Interviewer: The target is a phage tail protein from Oxalobacteraceae, possibly a single domain of it: MTQKYKVKVSNTVLVPVQGTLADSDGQAQPFKIVLVCERLAAKQLRTAFNTLNVVDIPQFLTPLIKGWREQDLVLEQDGTPAEFCSEALEALFNIAGIPQLVFNTYNAESAAKAKN

The starting design is a 73-residue minibinder: SEEIIELIRKFIRFIELLIGNFFDLVEEAIREGGEDAAEEIEDYYDYFSDLIGEITENFLKLLRKKIKEAANQ

The two are predicted to dock like this:
Amino acid sequence: MTQKYKVKVSNTVLVPVQGTLADSDGQAQPFKIVLVCERLAAKQLRTAFNTLNVVDIPQFLTPLIKGWREQDLVLEQDGTPAEFCSEALEALFNIAGIPQLVFNTYNAESAAKAKN
Amino acid sequence: SEEIIELIRKFIRFIELLIGNFFDLVEEAIREGGEDAAEEIEDYYDYFSDLIGEITENFLKLLRKKIKEAANQ
């Protein structure tokens, strides 16, 4: 029995990733990205490992990231922000430092309890 | 065997990143000194210990599979 009941609570965590990146002139430019992610549970981690070698940050994160609300680092040819898709996410993770920053932020947000 | 050694290195590096992230969060919680700092640290510990345990278990399964494949060649 893989799943008999539906859990009512949200399994989504918002991951606001921000920092700076050097532009072509070496000037630091601020950025902020809000990723829409699934909370990691023990069963989901096991399922991911059954299909992937999850010892790499992009491989760990990719199945957990379901979308983004704000993103201006990966652009279409016309300069507009790319829509979320597997290729756009791969392009985001090819930016040096971004996979590590997303990983650290995801874990911090996932570990924190909701404050109300 | 070189593939296996590299797999072990990746696993160790990944565990080191998780442990470093945990300590960074603990240090921040202590530095801010909020009324709930101890509870926050316990939540971080629970999260990271569970995650490390799952990654380690899955790594051992993968490692055993790779060793068995190498022995059958």

Where do they meet?

Designer: Two binder helices lie against a mostly helical target surface, hydrophobic around Leu45, Phe49, Phe60 and Phe103 and more polar around Asn104 and Asn107. These structures and binding effects, however plausible, are all computed rather than measured. Each variant is compared with the parent sequence, the best binder design so far.

Interviewer: Take F14L/N21Y. Binder Phe14 touches target Val55, Ile57, Phe60 and Phe103, while binder Asn21 touches target Asn104 and hydrogen-bonds to Asn107. Should this be considered a gain-of-binding variant?

Designer: No, the prediction is a large loss, with no reliable placement of the binder. Leucine may underfill the hydrophobic patch, or tyrosine may crowd the asparagines.

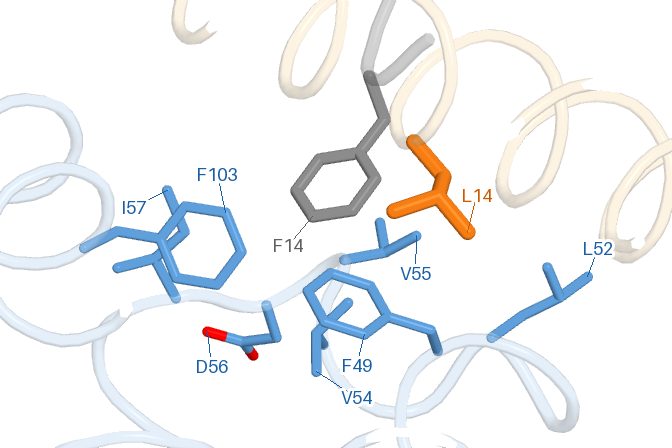
F14L near target Phe49, Val55, Ile57 and Phe103, with the old side chain gray, the new one orange and target residues blue. Only one of the repeated predictions is pictured each time, with dashes for its possible hydrogen bonds; the discussion ignores those that don't recur across predictions.

Interviewer: Binder Leu51 rests against target Phe60. What's the likely effect of L51F?

Designer: Likely no real change in predicted binding, so leucine stays. The ring keeps Phe60 and adds target Leu45, suggesting room for a larger hydrophobe but little reward.

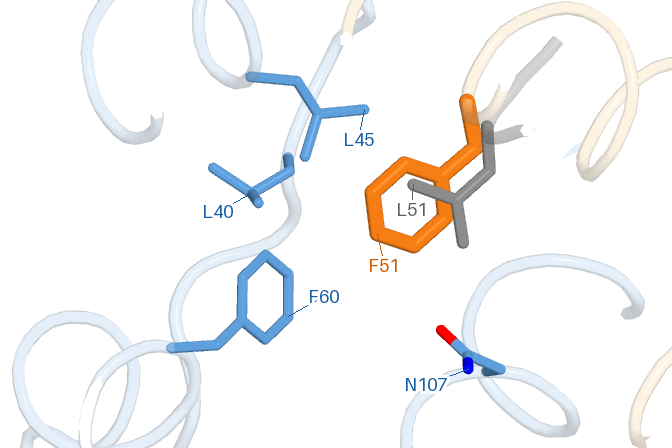
L51F with target Leu40, Leu45, Phe60 and Asn107.

Interviewer: In K10W/L25F/Y44Q/F48H, the original residues touch target Val55, Ala108, Ala111 and Asn107, respectively. Any binding penalty?

Designer: Yes, a large predicted penalty, and no dependable complex. Added bulk on the first helix or lost hydrophobic surface on the second could be responsible.

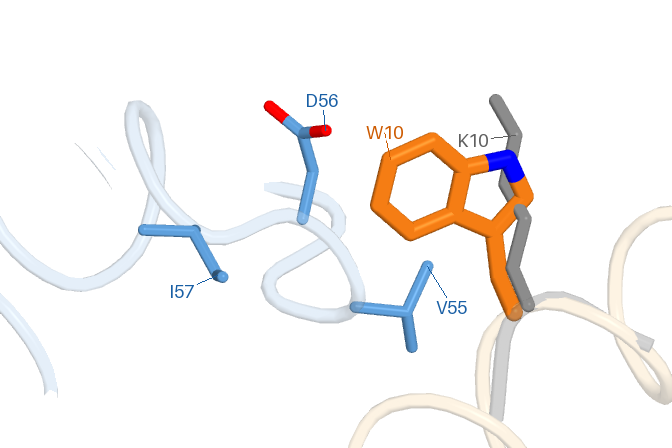
K10W, overlaid on the parent's pose, with target Val55, Asp56 and Ile57.

Interviewer: Binder Asn58 lies against target Phe49. Should N58E be considered a gain-of-binding variant?

Designer: Yes, it is predicted to gain binding, and it becomes the parent sequence. Glu58 forms a salt bridge with target Arg46, and the binder repositions: its Leu7 and Lys10 reach target Phe49, while its Phe14 and Leu18 leave Phe103. The longer, negative side chain probably anchors this arrangement.

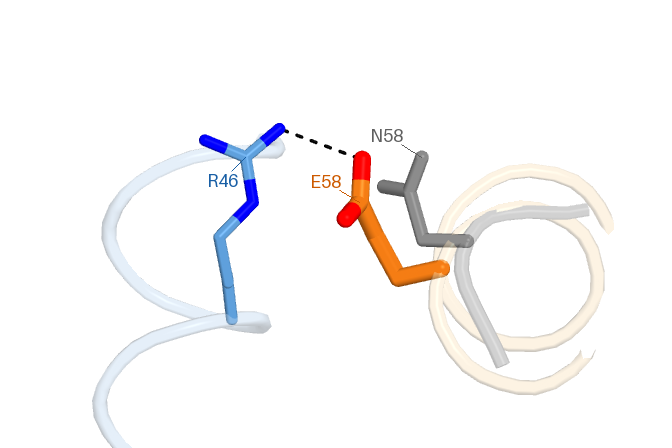
N58E with target Arg46, the old binder overlaid on the new pose.

Interviewer: Consider F14R/D43I/I55K/E58I. Binder Phe14 now sits among target Ala48, Phe49, Leu52, Val55 and Phe60, and binder Ile55 touches Leu45 and Phe49. Binder Asp43 and Glu58 pair with target Lys115 and Arg46. What's the likely effect?

Designer: Likely a loss in modelled binding. The binder docks differently, with Lys55 and Ile58 near target Glu90, Ile43 against target Gln44 and Thr47, and Arg14 finding no lasting partner. Charging hydrophobic positions while removing salt bridges plausibly spoils the original fit.

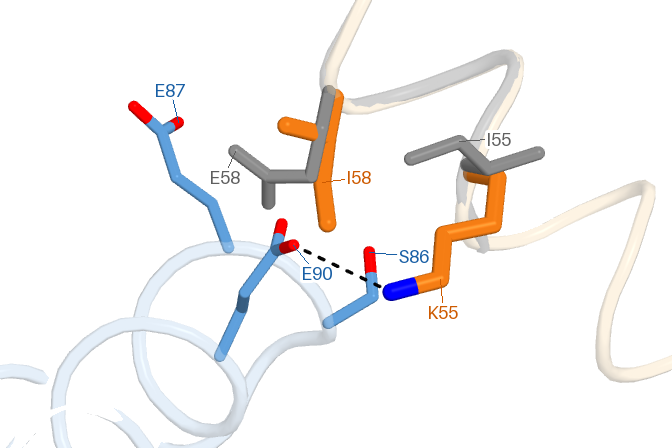
E58I/I55K with target Ser86, Glu87 and Glu90, the old binder overlaid on the new pose.

Interviewer: Binder Leu25 touches target Asn104, Asn107 and Ala108, and binder Lys65 has no consistent partner. Any penalty from L25N/K65E?

Designer: Yes, a large one in the prediction. Asn25 hydrogen-bonds to the target's Asn104 backbone, and Glu65 pairs with Arg46, but contacts with target Ala48, Phe60 and Gln100 are lost. Glu65 may compete with Glu58 for the arginine, though this pair cannot settle that.

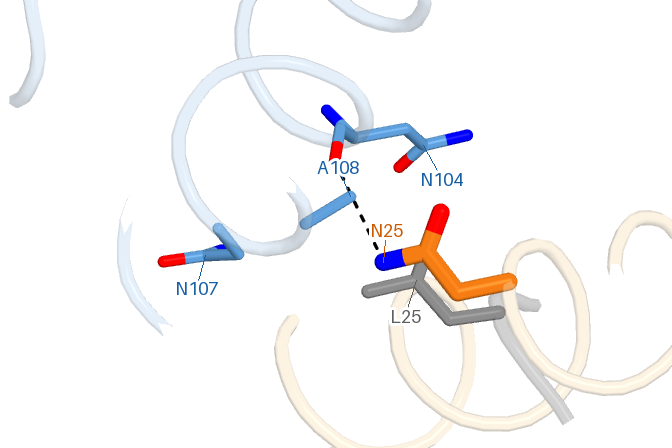
L25N with target Asn104, Asn107 and Ala108.

Interviewer: In K10R/L25N/Y44L/E54I, binder Lys10 touches target Phe49 and bonds to its backbone, and Leu25 sits as before. Binder Tyr44 covers target Ala108 and Ala111, and binder Glu54 touches Ala42. Is this a gain-of-binding variant?

Designer: Yes, a predicted gain, and all four mutations enter the parent sequence. Arg10 hydrogen-bonds to the target backbone at Phe49, Asn50 and Leu52, and to Asn53. Ile54 spreads over target Ala42, Leu45 and Arg46, Asn25 again bonds to the Asn104 backbone, and Leu44 only grazes the alanines. Arginine's extra donors and isoleucine's packing are plausible contributors, though neither is isolated. L25N is evidently tolerable in this company.

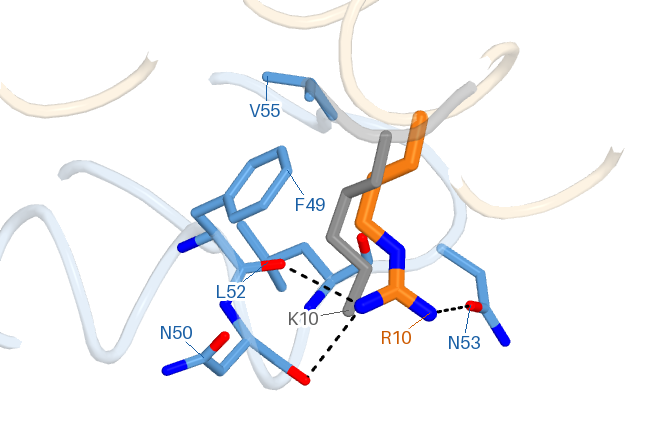
K10R with target Phe49, Asn50, Leu52, Asn53 and Val55.

Interviewer: Now D24F/F48K/I55T/E58Q. Binder Asp24 brushes target Gln100 and Asn104, Phe48 rests on target Asn107, and Ile55 on target Leu45 and Phe49. Binder Glu58 engages target Arg46, Phe49 and Asn50. What's the likely effect?

Designer: Likely a large loss, as the prediction finds no convincing arrangement. Glutamine cannot form the salt bridge, and threonine and lysine offer less hydrophobic packing, so several causes are possible.

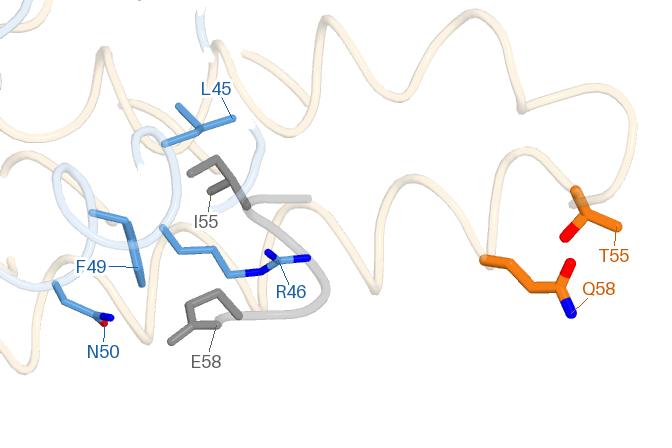
E58Q/I55T, overlaid on the parent's pose, with target Leu45, Arg46, Phe49 and Asn50.

Interviewer: What about R13K/F14I/F48Y/L51E? Binder Arg13 bonds to the target's Asn53 backbone, Phe14 fills the patch around target Phe49, Phe48 meets target Asn107, and Leu51 touches target Leu40 and Leu45. Any penalty?

Designer: Yes, a large computed penalty, with the binder's position left uncertain. Glutamate against leucines and the loss of the Phe14 ring are both reasonable suspects.

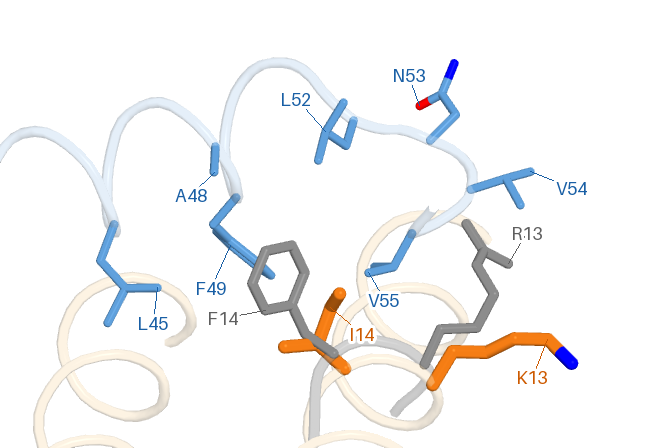
F14I/R13K, overlaid on the parent's pose, with target Ala48, Phe49, Leu52, Asn53 and Val55.

Interviewer: F48Y/E58N changes the binder's ring against target Asn107 and its partner for target Arg46. Should it be considered a gain-of-binding variant?

Designer: No, it loses predicted binding. Tyr48 keeps the Asn107 contact, but Asn58 bonds to the target backbone at Phe49, Leu52 and Val54. The binder slides, taking its Leu7 and Arg10 off Phe49. That fits the salt bridge holding the alignment, although the tyrosine may contribute.

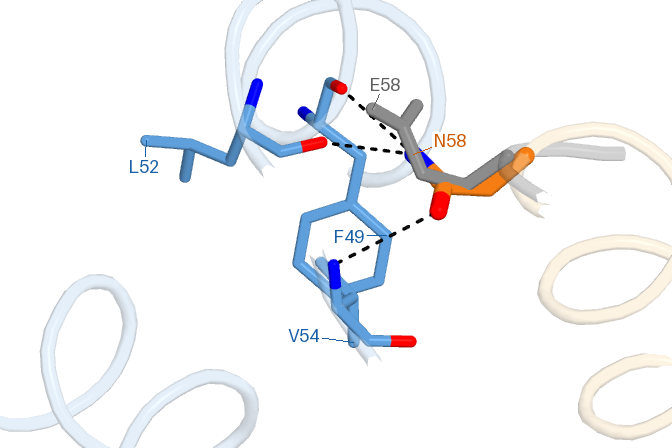
E58N with target Phe49, Leu52 and Val54, the old binder overlaid on the new pose.

Interviewer: Binder Leu51 touches target Leu40 and Leu45. What's the likely effect of L51I?

Designer: Likely no real change in modelled binding, and leucine remains. Isoleucine touches the same residues, so hydrophobic character seems to matter more here than exact shape.

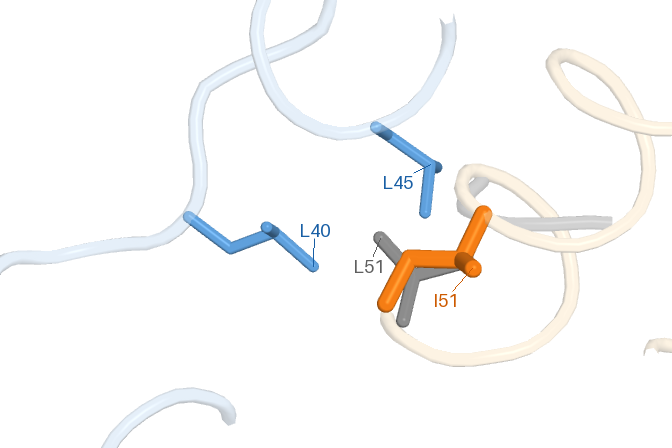
L51I with target Leu40 and Leu45.

Interviewer: Binder Asn21 touches target Phe103 and hydrogen-bonds to Asn104 and Asn107. Any binding penalty from N21A?

Designer: None; it's a predicted bonus, and it joins the parent sequence. Ala21 keeps only Phe103, while binder Asp24 settles against target Asn104 and binder Arg13 reaches target Val55. A small, helix-favoring residue may let the surfaces fit well enough to outweigh the lost hydrogen bonds.

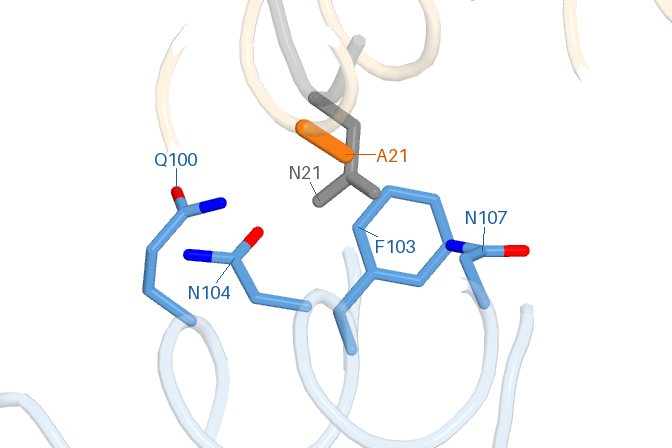
N21A with target Gln100, Phe103, Asn104 and Asn107.

Interviewer: Binder Leu7 rests on target Phe49, and binder Glu57 skims target Arg46. Is L7F/E57Y a gain-of-binding variant?

Designer: No, the modelled loss is large. Phe7 hardly reaches Phe49, Tyr57 holds nothing consistently, and binder Arg10 also loses Phe49. The larger ring at position 7 may disturb that cluster, though removing an acid near Arg46 could matter too.

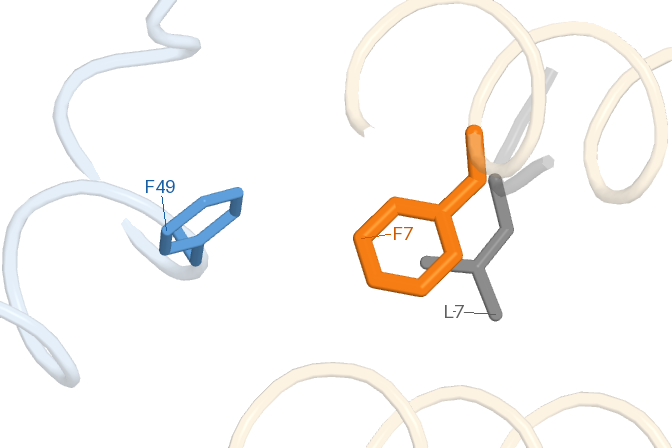
L7F with target Phe49.

Interviewer: Binder Asp24 touches and hydrogen-bonds to target Asn104. What's the likely effect of D24E?

Designer: Likely a loss in predicted binding. Glu24 still touches Asn104 but drops the hydrogen bond, and extra contacts from binder Arg10 do not compensate. The charge is unchanged, so the longer side chain probably misplaces the carboxylate.

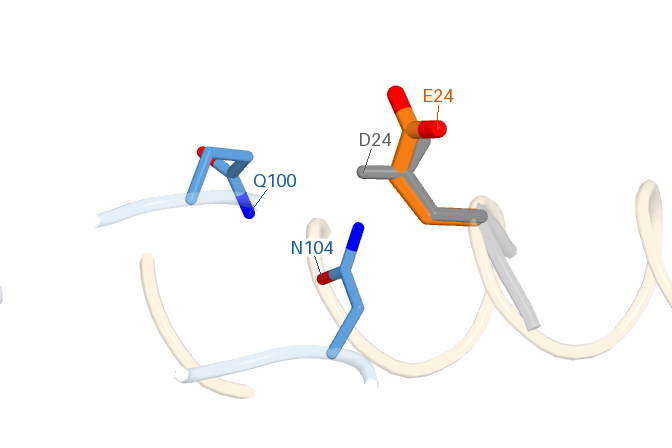
D24E with target Gln100 and Asn104.

Interviewer: Binder Glu58 pairs with target Arg46 and bonds to Asn50, while binder Leu62 touches target Phe49. Any penalty from E58N/L62F?

Designer: Yes, a large predicted penalty. Asn58 only brushes Phe49 and Asn50, Phe62 meets target Asn53, and the binder moves toward target Asp56. Its Leu7 and Arg10 leave Phe49, as in the earlier E58N variant, which again points to the missing salt bridge.

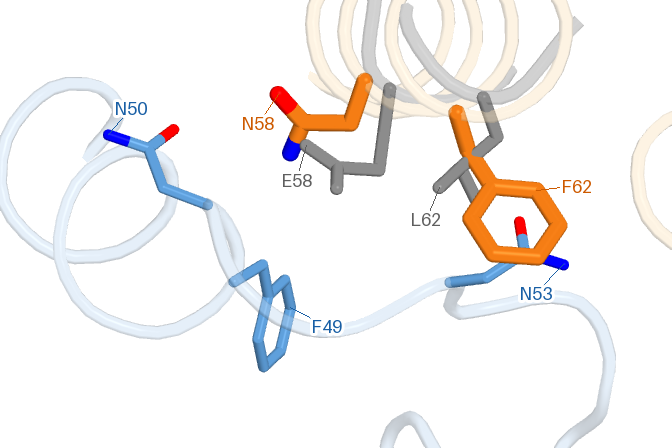
E58N/L62F with target Phe49, Asn50 and Asn53, the old binder overlaid on the new pose.

Interviewer: Binder Ala21 touches target Phe103, and binder Leu44 grazes target Ala108 and Ala111. Should A21S/L44F be considered a gain-of-binding variant?

Designer: Yes, it gains predicted binding and becomes the parent sequence. Ser21 keeps Phe103 and restores hydrogen bonds to target Asn104 and Asn107, while Phe44 lies firmly on the alanines. Serine may supply asparagine's bonding with less bulk, and a broad ring suits a shallow surface, but their shares cannot be separated.

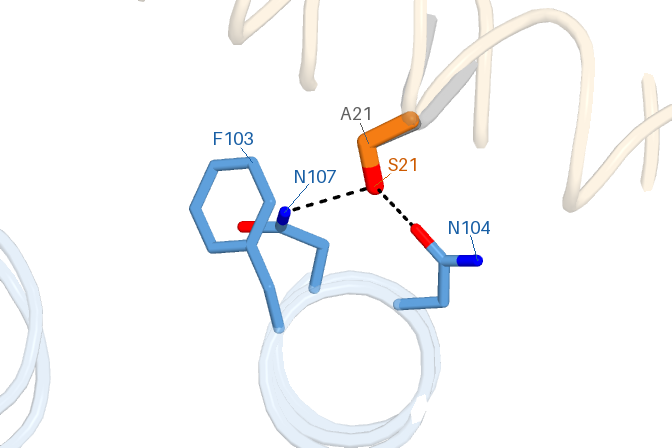
A21S with target Phe103, Asn104 and Asn107.

Interviewer: Binder Asp43 makes only glancing contact with target Ala111 and Lys115. What's the likely effect of D43S?

Designer: Likely no real change in computed binding, so aspartate stays. Ser43 touches Lys115, and the charge at this edge seems to contribute little.

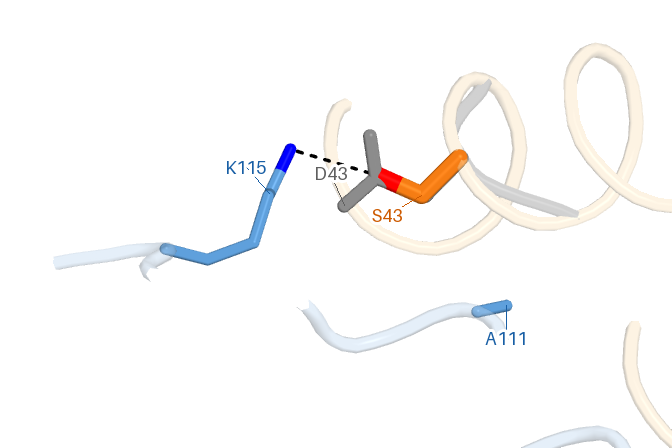
D43S with target Ala111 and Lys115.

Interviewer: Binder Phe11 and Leu62 both rest against target Phe49. Any binding penalty from F11K/L62N?

Designer: Yes, a predicted penalty. Lys11 bonds to the target's Val54 backbone, Asn62 just reaches target Asn50, and binder Leu7 and Arg10 lose Phe49 as well. Polar replacements probably break up the hydrophobic enclosure around that ring.

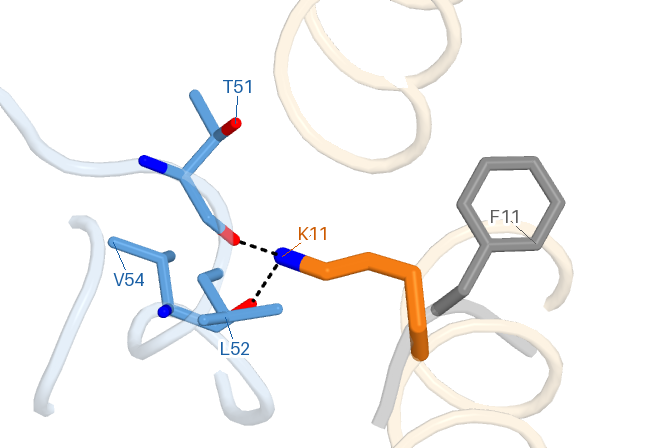
F11K with target Thr51, Leu52 and Val54, the old binder overlaid on the new pose.

Interviewer: Binder Tyr47 hydrogen-bonds to target Asn107 and covers Ser110 and Ala111, while binder Phe48 also touches Asn107. Is Y47T/F48Y a gain-of-binding variant?

Designer: No, a large loss is predicted. Tyr48 gains a hydrogen bond to Asn107, but Thr47 keeps only Ala111, and the distant salt bridge to target Arg46 disappears. Threonine is probably too short to replace the ring, although F48Y appears only in losing variants and cannot be cleared.

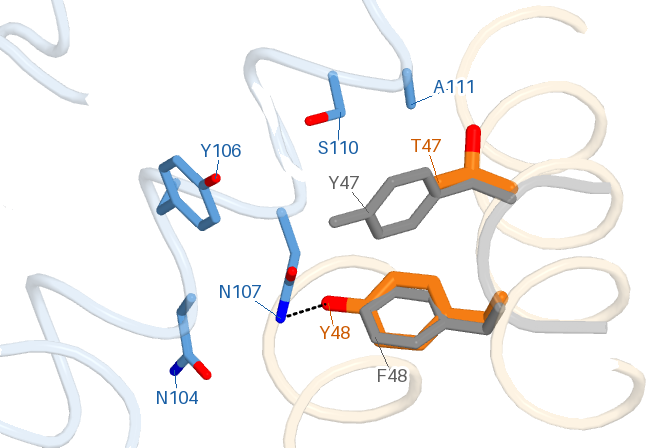
Y47T/F48Y with target Asn104, Tyr106, Asn107, Ser110 and Ala111.

Interviewer: Which design comes out best overall?

Designer: The parent sequence reached with A21S/L44F: SEEIIELIRRFIRFIELLIGSFFDNVEEAIREGGEDAAEEIEDFYDYFSDLIGIITEEFLKLLRKKIKEAANQ

Relative to the start, it carries K10R/N21S/L25N/Y44F/E54I/N58E. Its predicted binding is far better, and the interface is modelled with confidence.

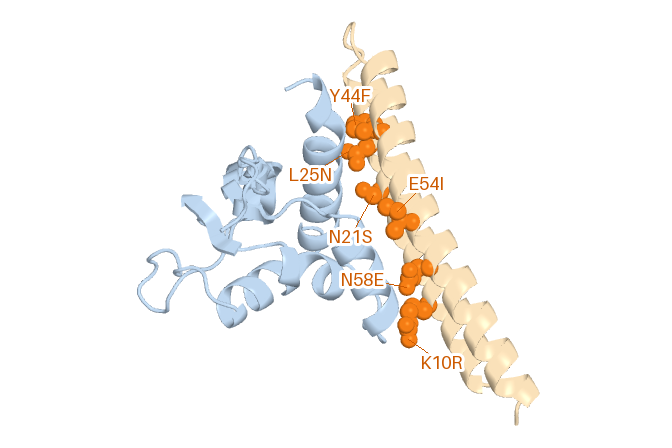
The whole final complex, with the target pale blue, the binder pale orange and side chains that differ from the start as orange spheres.

Interviewer: What does this target want from a binder?

Designer: The predictions favor a hydrophobic enclosure for target Phe49, built from binder Leu7, Phe11, Phe14, Ile55, Phe59 and Leu62. Beside it, binder Glu58 pairs with target Arg46, and binder Arg10 donates hydrogen bonds to the target backbone. Binder Ile54 and a hydrophobe at 51, whose shape seems flexible, cover target Leu45.

Around target Phe103, Asn104 and Asn107, they favor a small residue at binder position 21 and short hydrogen-bonding side chains at 24 and 25. Aromatic rings at binder positions 44, 47 and 48 cover the stretch from target Asn107 to Ala111.

They disfavor lengthening Asp24, removing the charge at 58, shrinking Phe14 or Tyr47, and putting polar residues into the hydrophobic enclosure, though only the first of those warnings rests on a mutation made alone.